# Shaping a minibinder against an acetyltransferase domain

The target is an N-acetyltransferase domain-containing protein from Puia. Its site combines a loop rich in aromatic residues and leucines, a neighboring helix bearing glutamates, and several strands.

Target sequence: MKGPFSVRPICKETDRTIVRELFRQEFYGPLQLLYPDEGLWEIYDSMETDDAYGAYLVFYNDRLLLLLEVHPPVQMDLAADYMSKPGTIGIYCFYANRQDPMNLPAIRTCIDALLGYRSIKRIVTRVNFVGPQDPRVALLEQAGFRRLAKSPDKSAIYYCTQDTFSLLGKNQNKHLLQNTF

The starting binder, 73 residues in three helices: MKELEKELDEYMEKVEKRLKKSFLSIPHIRRVSKISMKKIKERMPPEYNEDIDKLIEKLDRFFDRLEKENKKN

The predicted pose of the binder on its target:
Amino acid sequence: MKGPFSVRPICKETDRTIVRELFRQEFYGPLQLLYPDEGLWEIYDSMETDDAYGAYLVFYNDRLLLLLEVHPPVQMDLAADYMSKPGTIGIYCFYANRQDPMNLPAIRTCIDALLGYRSIKRIVTRVNFVGPQDPRVALLEQAGFRRLAKSPDKSAIYYCTQDTFSLLGKNQNKHLLQNTF
Amino acid sequence: MKELEKELDEYMEKVEKRLKKSFLSIPHIRRVSKISMKKIKERMPPEYNEDIDKLIEKLDRFFDRLEKENKKN
């Protein structure tokens, strides 16, 4: 049985307003001259070479939760070492509401789906300007990511594989059974 | 041109704040922003080209600083 999450690719013809509002909420206020989301669409148009690459809207029922970007590592600020590893993809996201409790389950659902691709061996992302007790780090760890040991402390690279993701699920289920009395 | 520079300044301030709270790459947002400024340059009369180029240089220096600060331990 499918959960209440749905994921679909963005559609240039119908989703321009949604993407503009997401980008506006994250990065700018009411601007009359500058539309940074225009640059976003040009980048998305240039990415269409693999089945998983692109941008996706993620919903909980009818409520938009986030836009997920799936990139080859060369188009991200990831180190060149990850560009040489076959099966590596990068992800980034724009939240509609960073405080939405369904964001974490939605991200887990997306990671599970991406790891189901035969060509995908690992998912990476970067946390910019890492601070103490960073909630982004907590969320990534709860989603099955681990810190790449050699990445810089302030600009940490996090990775997720089928192994790290599967271990997260086993540990959570085990804890839930223990807590039922 | 004053209005565009004001909007660019507000945008850069917001970008810096949000990169500390988001899962976005600095090079990605940098590329997005530069494309958007180049599209503005294409829409404006040519007598504004030098002024817009100066704003693009300002944007480049902003991202150079962010990338340098992000690499520090």

Every structure and binding effect here is computed, and however reasonable it looks, none has been measured. Each variant is compared with its parent, the best design so far, and its swaps carry forward only if it improves on that parent.

## 1. Position 7

What happens if we swap binder glutamate 7 to isoleucine? We get a large predicted loss. From the first helix, Glu7 hydrogen-bonds to the backbone of target Gln32, Leu33 and Leu34. Isoleucine only rests against target Pro30, and its inability to make those bonds is the likely cause.

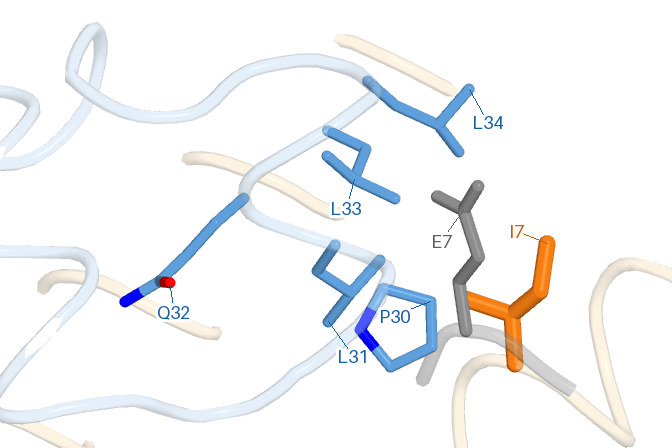
Glutamate 7 to isoleucine, with the old side chain gray, the new one orange and target Pro30 through Leu34 blue. Throughout, dashed lines are the polar contacts of just the one model drawn; a bond that most other predictions lack is treated as absent in the text.

## 2. Position 7

How about a smaller side chain, glutamate 7 to alanine? The variant is a far poorer predicted binder. It cannot be placed reliably on the target, which suggests that the glutamate's hydrogen bonds help to seat the binder.

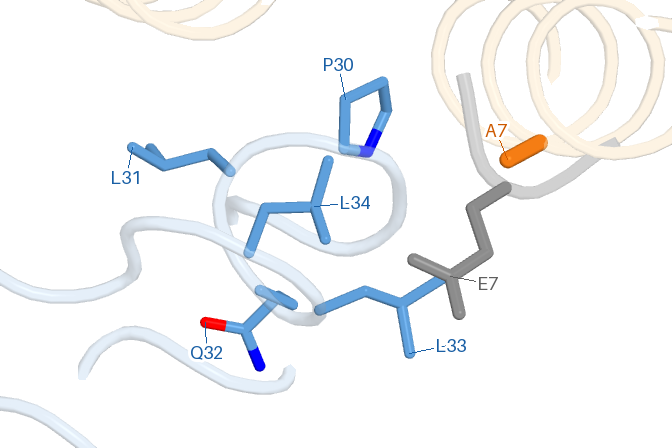
Glutamate 7 to alanine, beside target Pro30 through Leu34.

## 3. Positions 22 and 29

What do serine 22 to glycine and isoleucine 29 to tryptophan do together? They give a predicted gain, and this variant becomes the parent. In the binder's loop, Gly22 keeps the backbone hydrogen bond to target Arg136. In the second helix, Trp29 retains isoleucine's contacts with target Phe23 and Phe27 and also reaches Pro36, Leu40 and Phe94. Fuller packing of this hydrophobic patch is a plausible reason, though either swap could contribute.

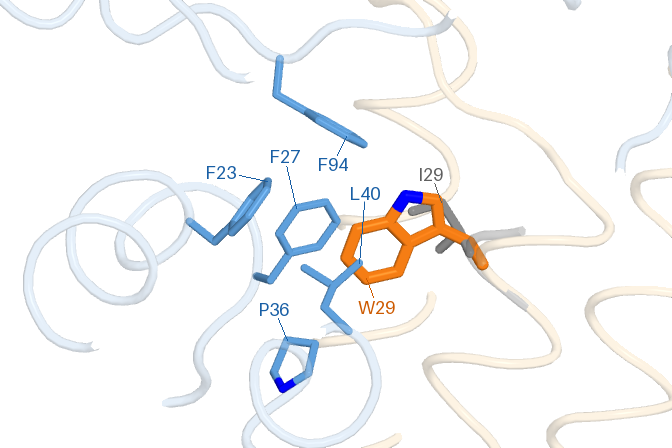
Isoleucine 29 to tryptophan, among target Phe23, Phe27, Pro36, Leu40 and Phe94.

## 4. Positions 29 and 43

And if we take tryptophan 29 to tyrosine and arginine 43 to isoleucine? The predicted loss is large, and no dependable binding arrangement emerges. The parent's Trp29 fills the hydrophobic patch, while its Arg43 forms a salt bridge with target Glu38 and bonds to the backbone of target Leu33. The smaller ring, the missing charge or both may be responsible.

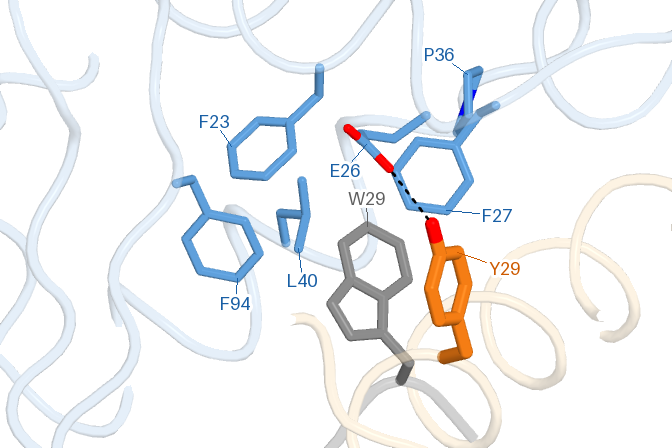
Tryptophan 29 to tyrosine, with target Phe23, Phe27, Pro36, Leu40 and Phe94.

## 5. Position 15

Does valine 15 to serine make a difference? It makes a poorer predicted binder. Val15, in the binder's first helix, lies against target Phe27, which serine only grazes, and binder Trp29 loses contact with target Leu40. A small polar group probably covers the aromatic ring less well.

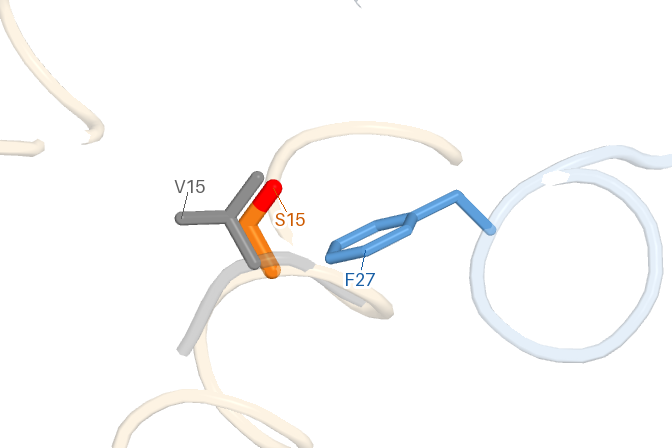
Valine 15 to serine, next to target Phe27.

## 6. Position 20

What should we expect from lysine 20 to arginine? This is a better predicted binder, so Arg20 is carried forward. At the end of the first helix, either residue touches target Phe129 and bonds through its backbone to target Arg136. Elsewhere, binder Lys39 and Asn73 gain packing against target Glu42 and Lys154 respectively, while binder Leu19 loses its bond to target Arg136. These contacts offer no clear explanation.

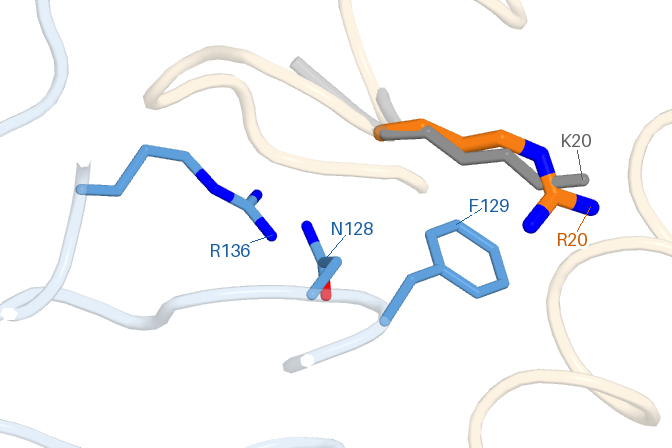
Lysine 20 to arginine, near target Asn128, Phe129 and Arg136.

## 7. Positions 7 and 10

How does the binder respond to glutamate 7 to arginine with glutamate 10 to alanine? It suffers a large predicted loss. The binder shifts on the target, and its Arg7 merely brushes target Leu33 and Leu34, without glutamate's bonds to the backbone. Binder Glu10 has little contact to lose, and alanine has none that persists, so position 7 is the likelier cause.

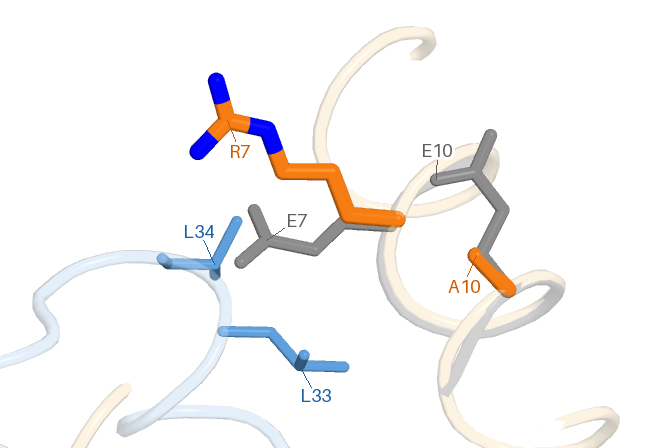
Glutamate 7 to arginine and glutamate 10 to alanine, near target Leu33 and Leu34, with the old binder laid onto the new pose.

## 8. Position 14

What follows from lysine 14 to isoleucine, also in the first helix? A far poorer predicted binder results. Both side chains touch target Phe27, but only lysine hydrogen-bonds to the backbone of target Tyr28. The backbone bond between binder Phe23 and target Cys93 also disappears. Lysine seems to suit this spot by offering both a nonpolar stem and a polar tip.

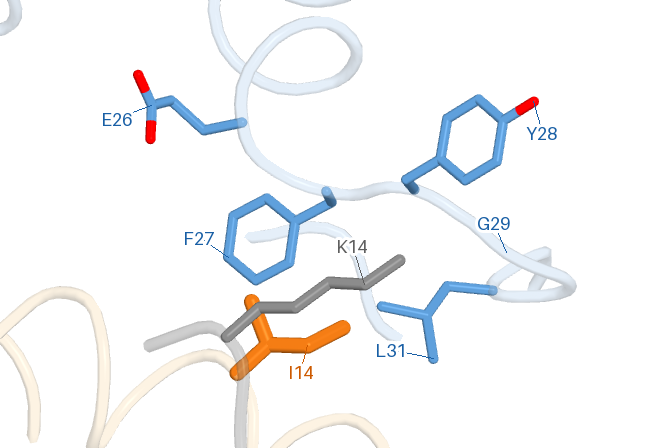
Lysine 14 to isoleucine, beside target Glu26 through Gly29 and Leu31.

## 9. Positions 24 and 70

Where do leucine 24 to phenylalanine and asparagine 70 to aspartate lead? They lead to a predicted loss. In the binder's loop, Phe24 keeps the backbone bond to target Asn128 but gives up leucine's contact with target Phe94. On the third helix, Asp70 gains a salt bridge with target Arg126 and loses a hydrogen bond to target Asn128. The swaps cannot be separated here, but a new salt bridge evidently guarantees nothing.

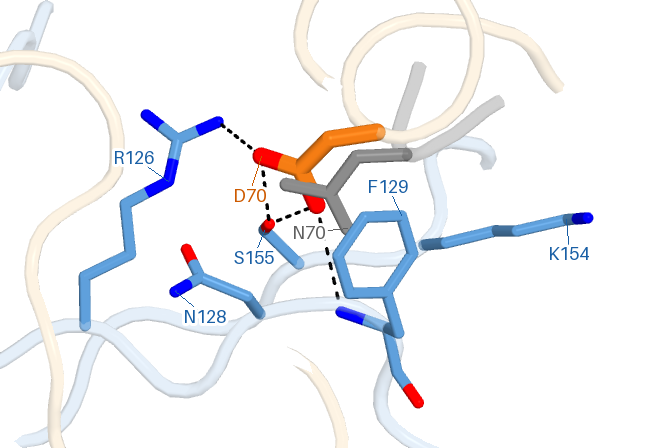
Asparagine 70 to aspartate, among target Arg126, Asn128, Phe129, Lys154 and Ser155.

## 10. Positions 15 and 29

What if valine 15 to serine accompanies tryptophan 29 to isoleucine? The pair makes a far poorer predicted binder. Binder Ser15 scarcely reaches target Phe27, and Ile29 meets target Tyr28 instead of the patch that tryptophan covers. The serine alone costs less in an earlier parent, which suggests that tryptophan matters in its own right.

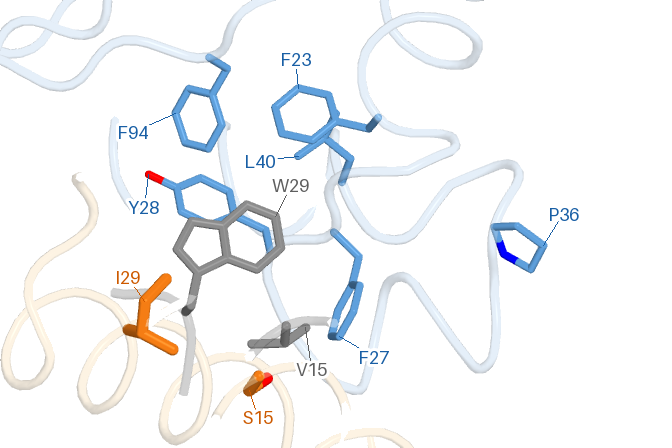
Tryptophan 29 to isoleucine and valine 15 to serine, with target Phe23, Phe27, Tyr28, Pro36 and Phe94.

## 11. Positions 18 and 19

How do arginine 18 to phenylalanine and leucine 19 to asparagine fare? They bring a large predicted loss, leaving the binder's placement uncertain. The parent's Arg18, late in the first helix, pairs with target Glu26 and bonds to the backbone of target Tyr95. Phenylalanine's ring can do neither, which may explain the result, although binder Leu19 could matter despite its faint target contacts.

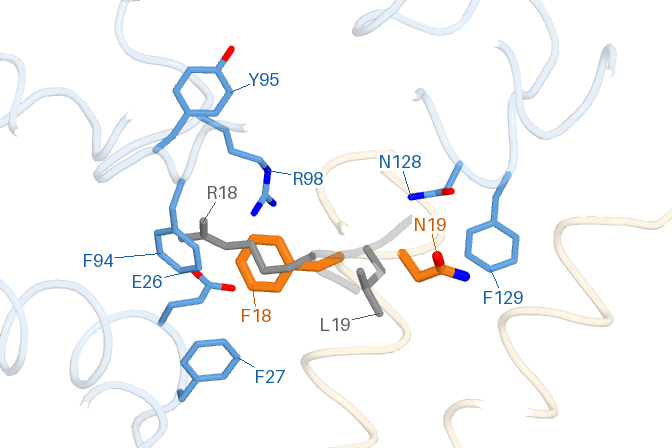
Arginine 18 to phenylalanine and leucine 19 to asparagine, laid onto the parent's pose near target Glu26, Phe94, Tyr95 and Arg98.

## 12. Position 40

What does isoleucine 40 to methionine do? It yields a predicted gain, and the variant becomes the parent. From the second helix, isoleucine touches target Leu34, whereas methionine reaches Leu33 as well. Binder Arg43 also gains contact with target Tyr35, though binder Leu4 leaves target Leu33. The longer, flexible side chain probably fits these leucines better.

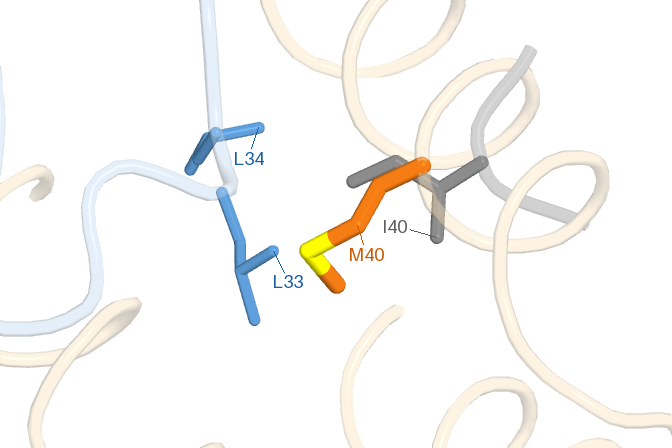
Isoleucine 40 to methionine, beside target Leu33 and Leu34.

## 13. Position 11

Which way does tyrosine 11 to aspartate go? It produces a far poorer predicted binder. Tyr11, on the binder's first helix, nestles against target Phe27, Leu34 and Pro36. Aspartate abandons Phe27 and Pro36 and bonds to the target backbone from Gln32 to Leu34, the stretch that binder Glu7 already engages. Lost aromatic packing and crowded negative charges may outweigh the new bonds.

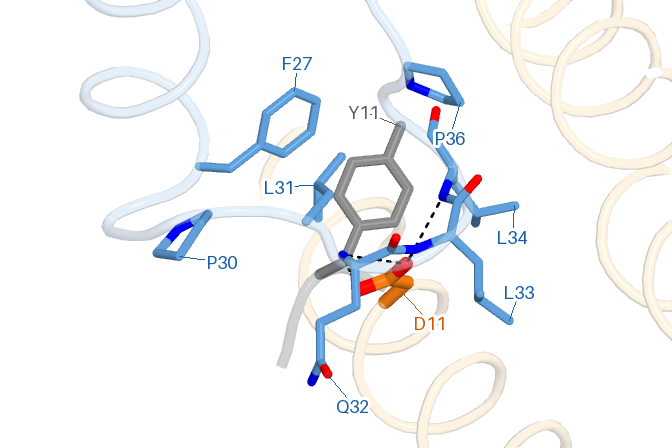
Tyrosine 11 to aspartate, with target Phe27, Pro30 through Leu34, and Pro36.

## 14. Position 24

What comes of leucine 24 to tryptophan on its own? The answer is a predicted loss. Tryptophan keeps the contacts with target Phe94 and Asn128 and adds Phe27, while binder Trp29 trades target Phe27 for Pro36. The bulky rings may be competing for the same surface.

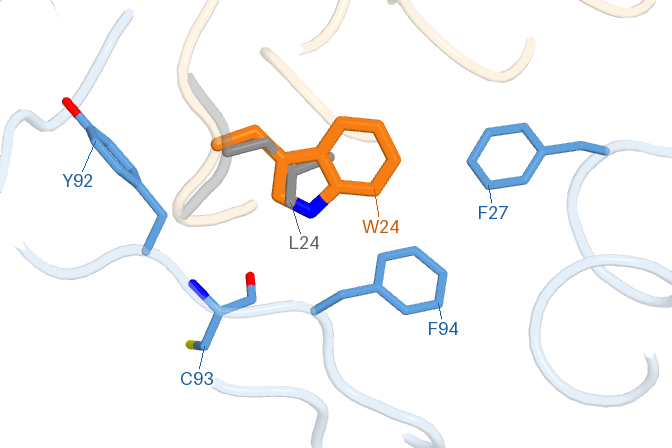
Leucine 24 to tryptophan, near target Phe27, Tyr92, Cys93 and Phe94.

## 15. Positions 24 and 35

And leucine 24 to phenylalanine with isoleucine 35 to glutamate? Here the predicted loss is large. Binder Phe24 touches target Phe27 and Phe94, but its neighbor Phe23 loses the backbone bond to target Cys93. On the second helix, Glu35 gives up isoleucine's contact with target Ile43 and sits near target Glu42. Charge repulsion and a disturbed loop could both contribute.

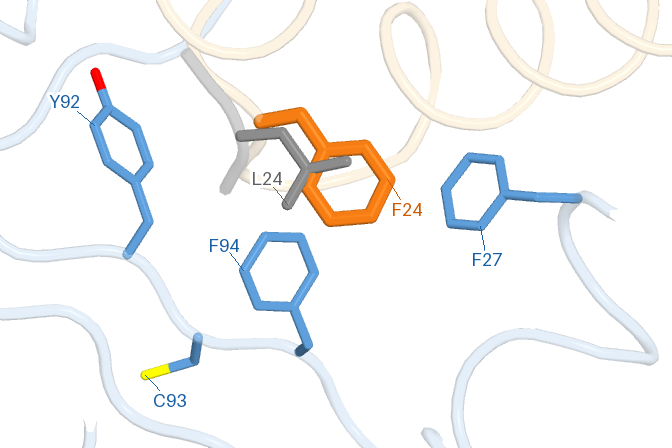
Leucine 24 to phenylalanine, near target Phe27, Tyr92, Cys93 and Phe94.

## 16. Position 7

What about glutamate 7 to leucine? This variant is a far poorer predicted binder. Leucine lies against target Pro30 and Leu33 but cannot replace glutamate's bonds to the target backbone from Leu31 to Leu34. As with isoleucine, alanine and arginine, losing those bonds is the likely reason.

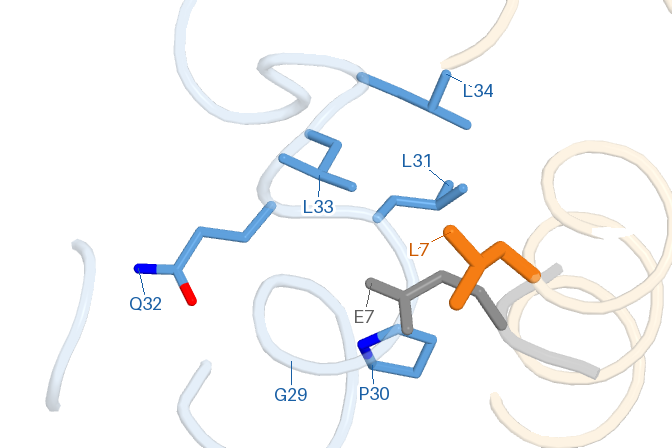
Glutamate 7 to leucine, beside target Gly29 through Leu34.

## What this target asks of a binder

The best design is variant 12, a far better predicted binder than the start, with a confidently modelled interface. It carries serine 22 to glycine, isoleucine 29 to tryptophan, lysine 20 to arginine and isoleucine 40 to methionine.

Final sequence: MKELEKELDEYMEKVEKRLRKGFLSIPHWRRVSKISMKKMKERMPPEYNEDIDKLIEKLDRFFDRLEKENKKN

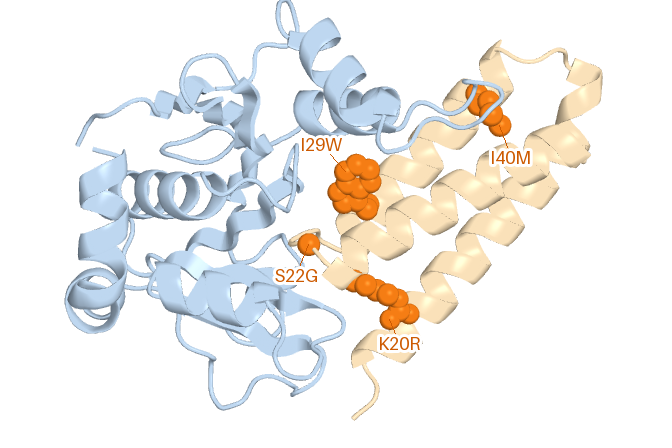
The final complex, with the target pale blue, the binder pale orange and side chains that differ from the start as orange spheres.

On the binder's first helix, the predictions favor side chains that bond to the target's backbone: Glu7 most clearly, then Lys14 and probably Arg18. They also favor Tyr11 and Val15 as cover for target Phe27, and arginine at binder position 20 for reasons that remain unclear.

In the binder's loop, they prefer Leu24 to larger rings, with binder Phe23 holding its backbone bond to target Cys93. On the second helix they favor hydrophobic reach: Trp29, introduced alongside Gly22, against target Phe23 and Phe27, and Met40 against target Leu33 and Leu34.

The predictions argue against replacing the backbone-bonding side chains with nonpolar ones, putting small polar residues where the binder covers target Phe27 and, more tentatively, placing an acid beside target Glu42.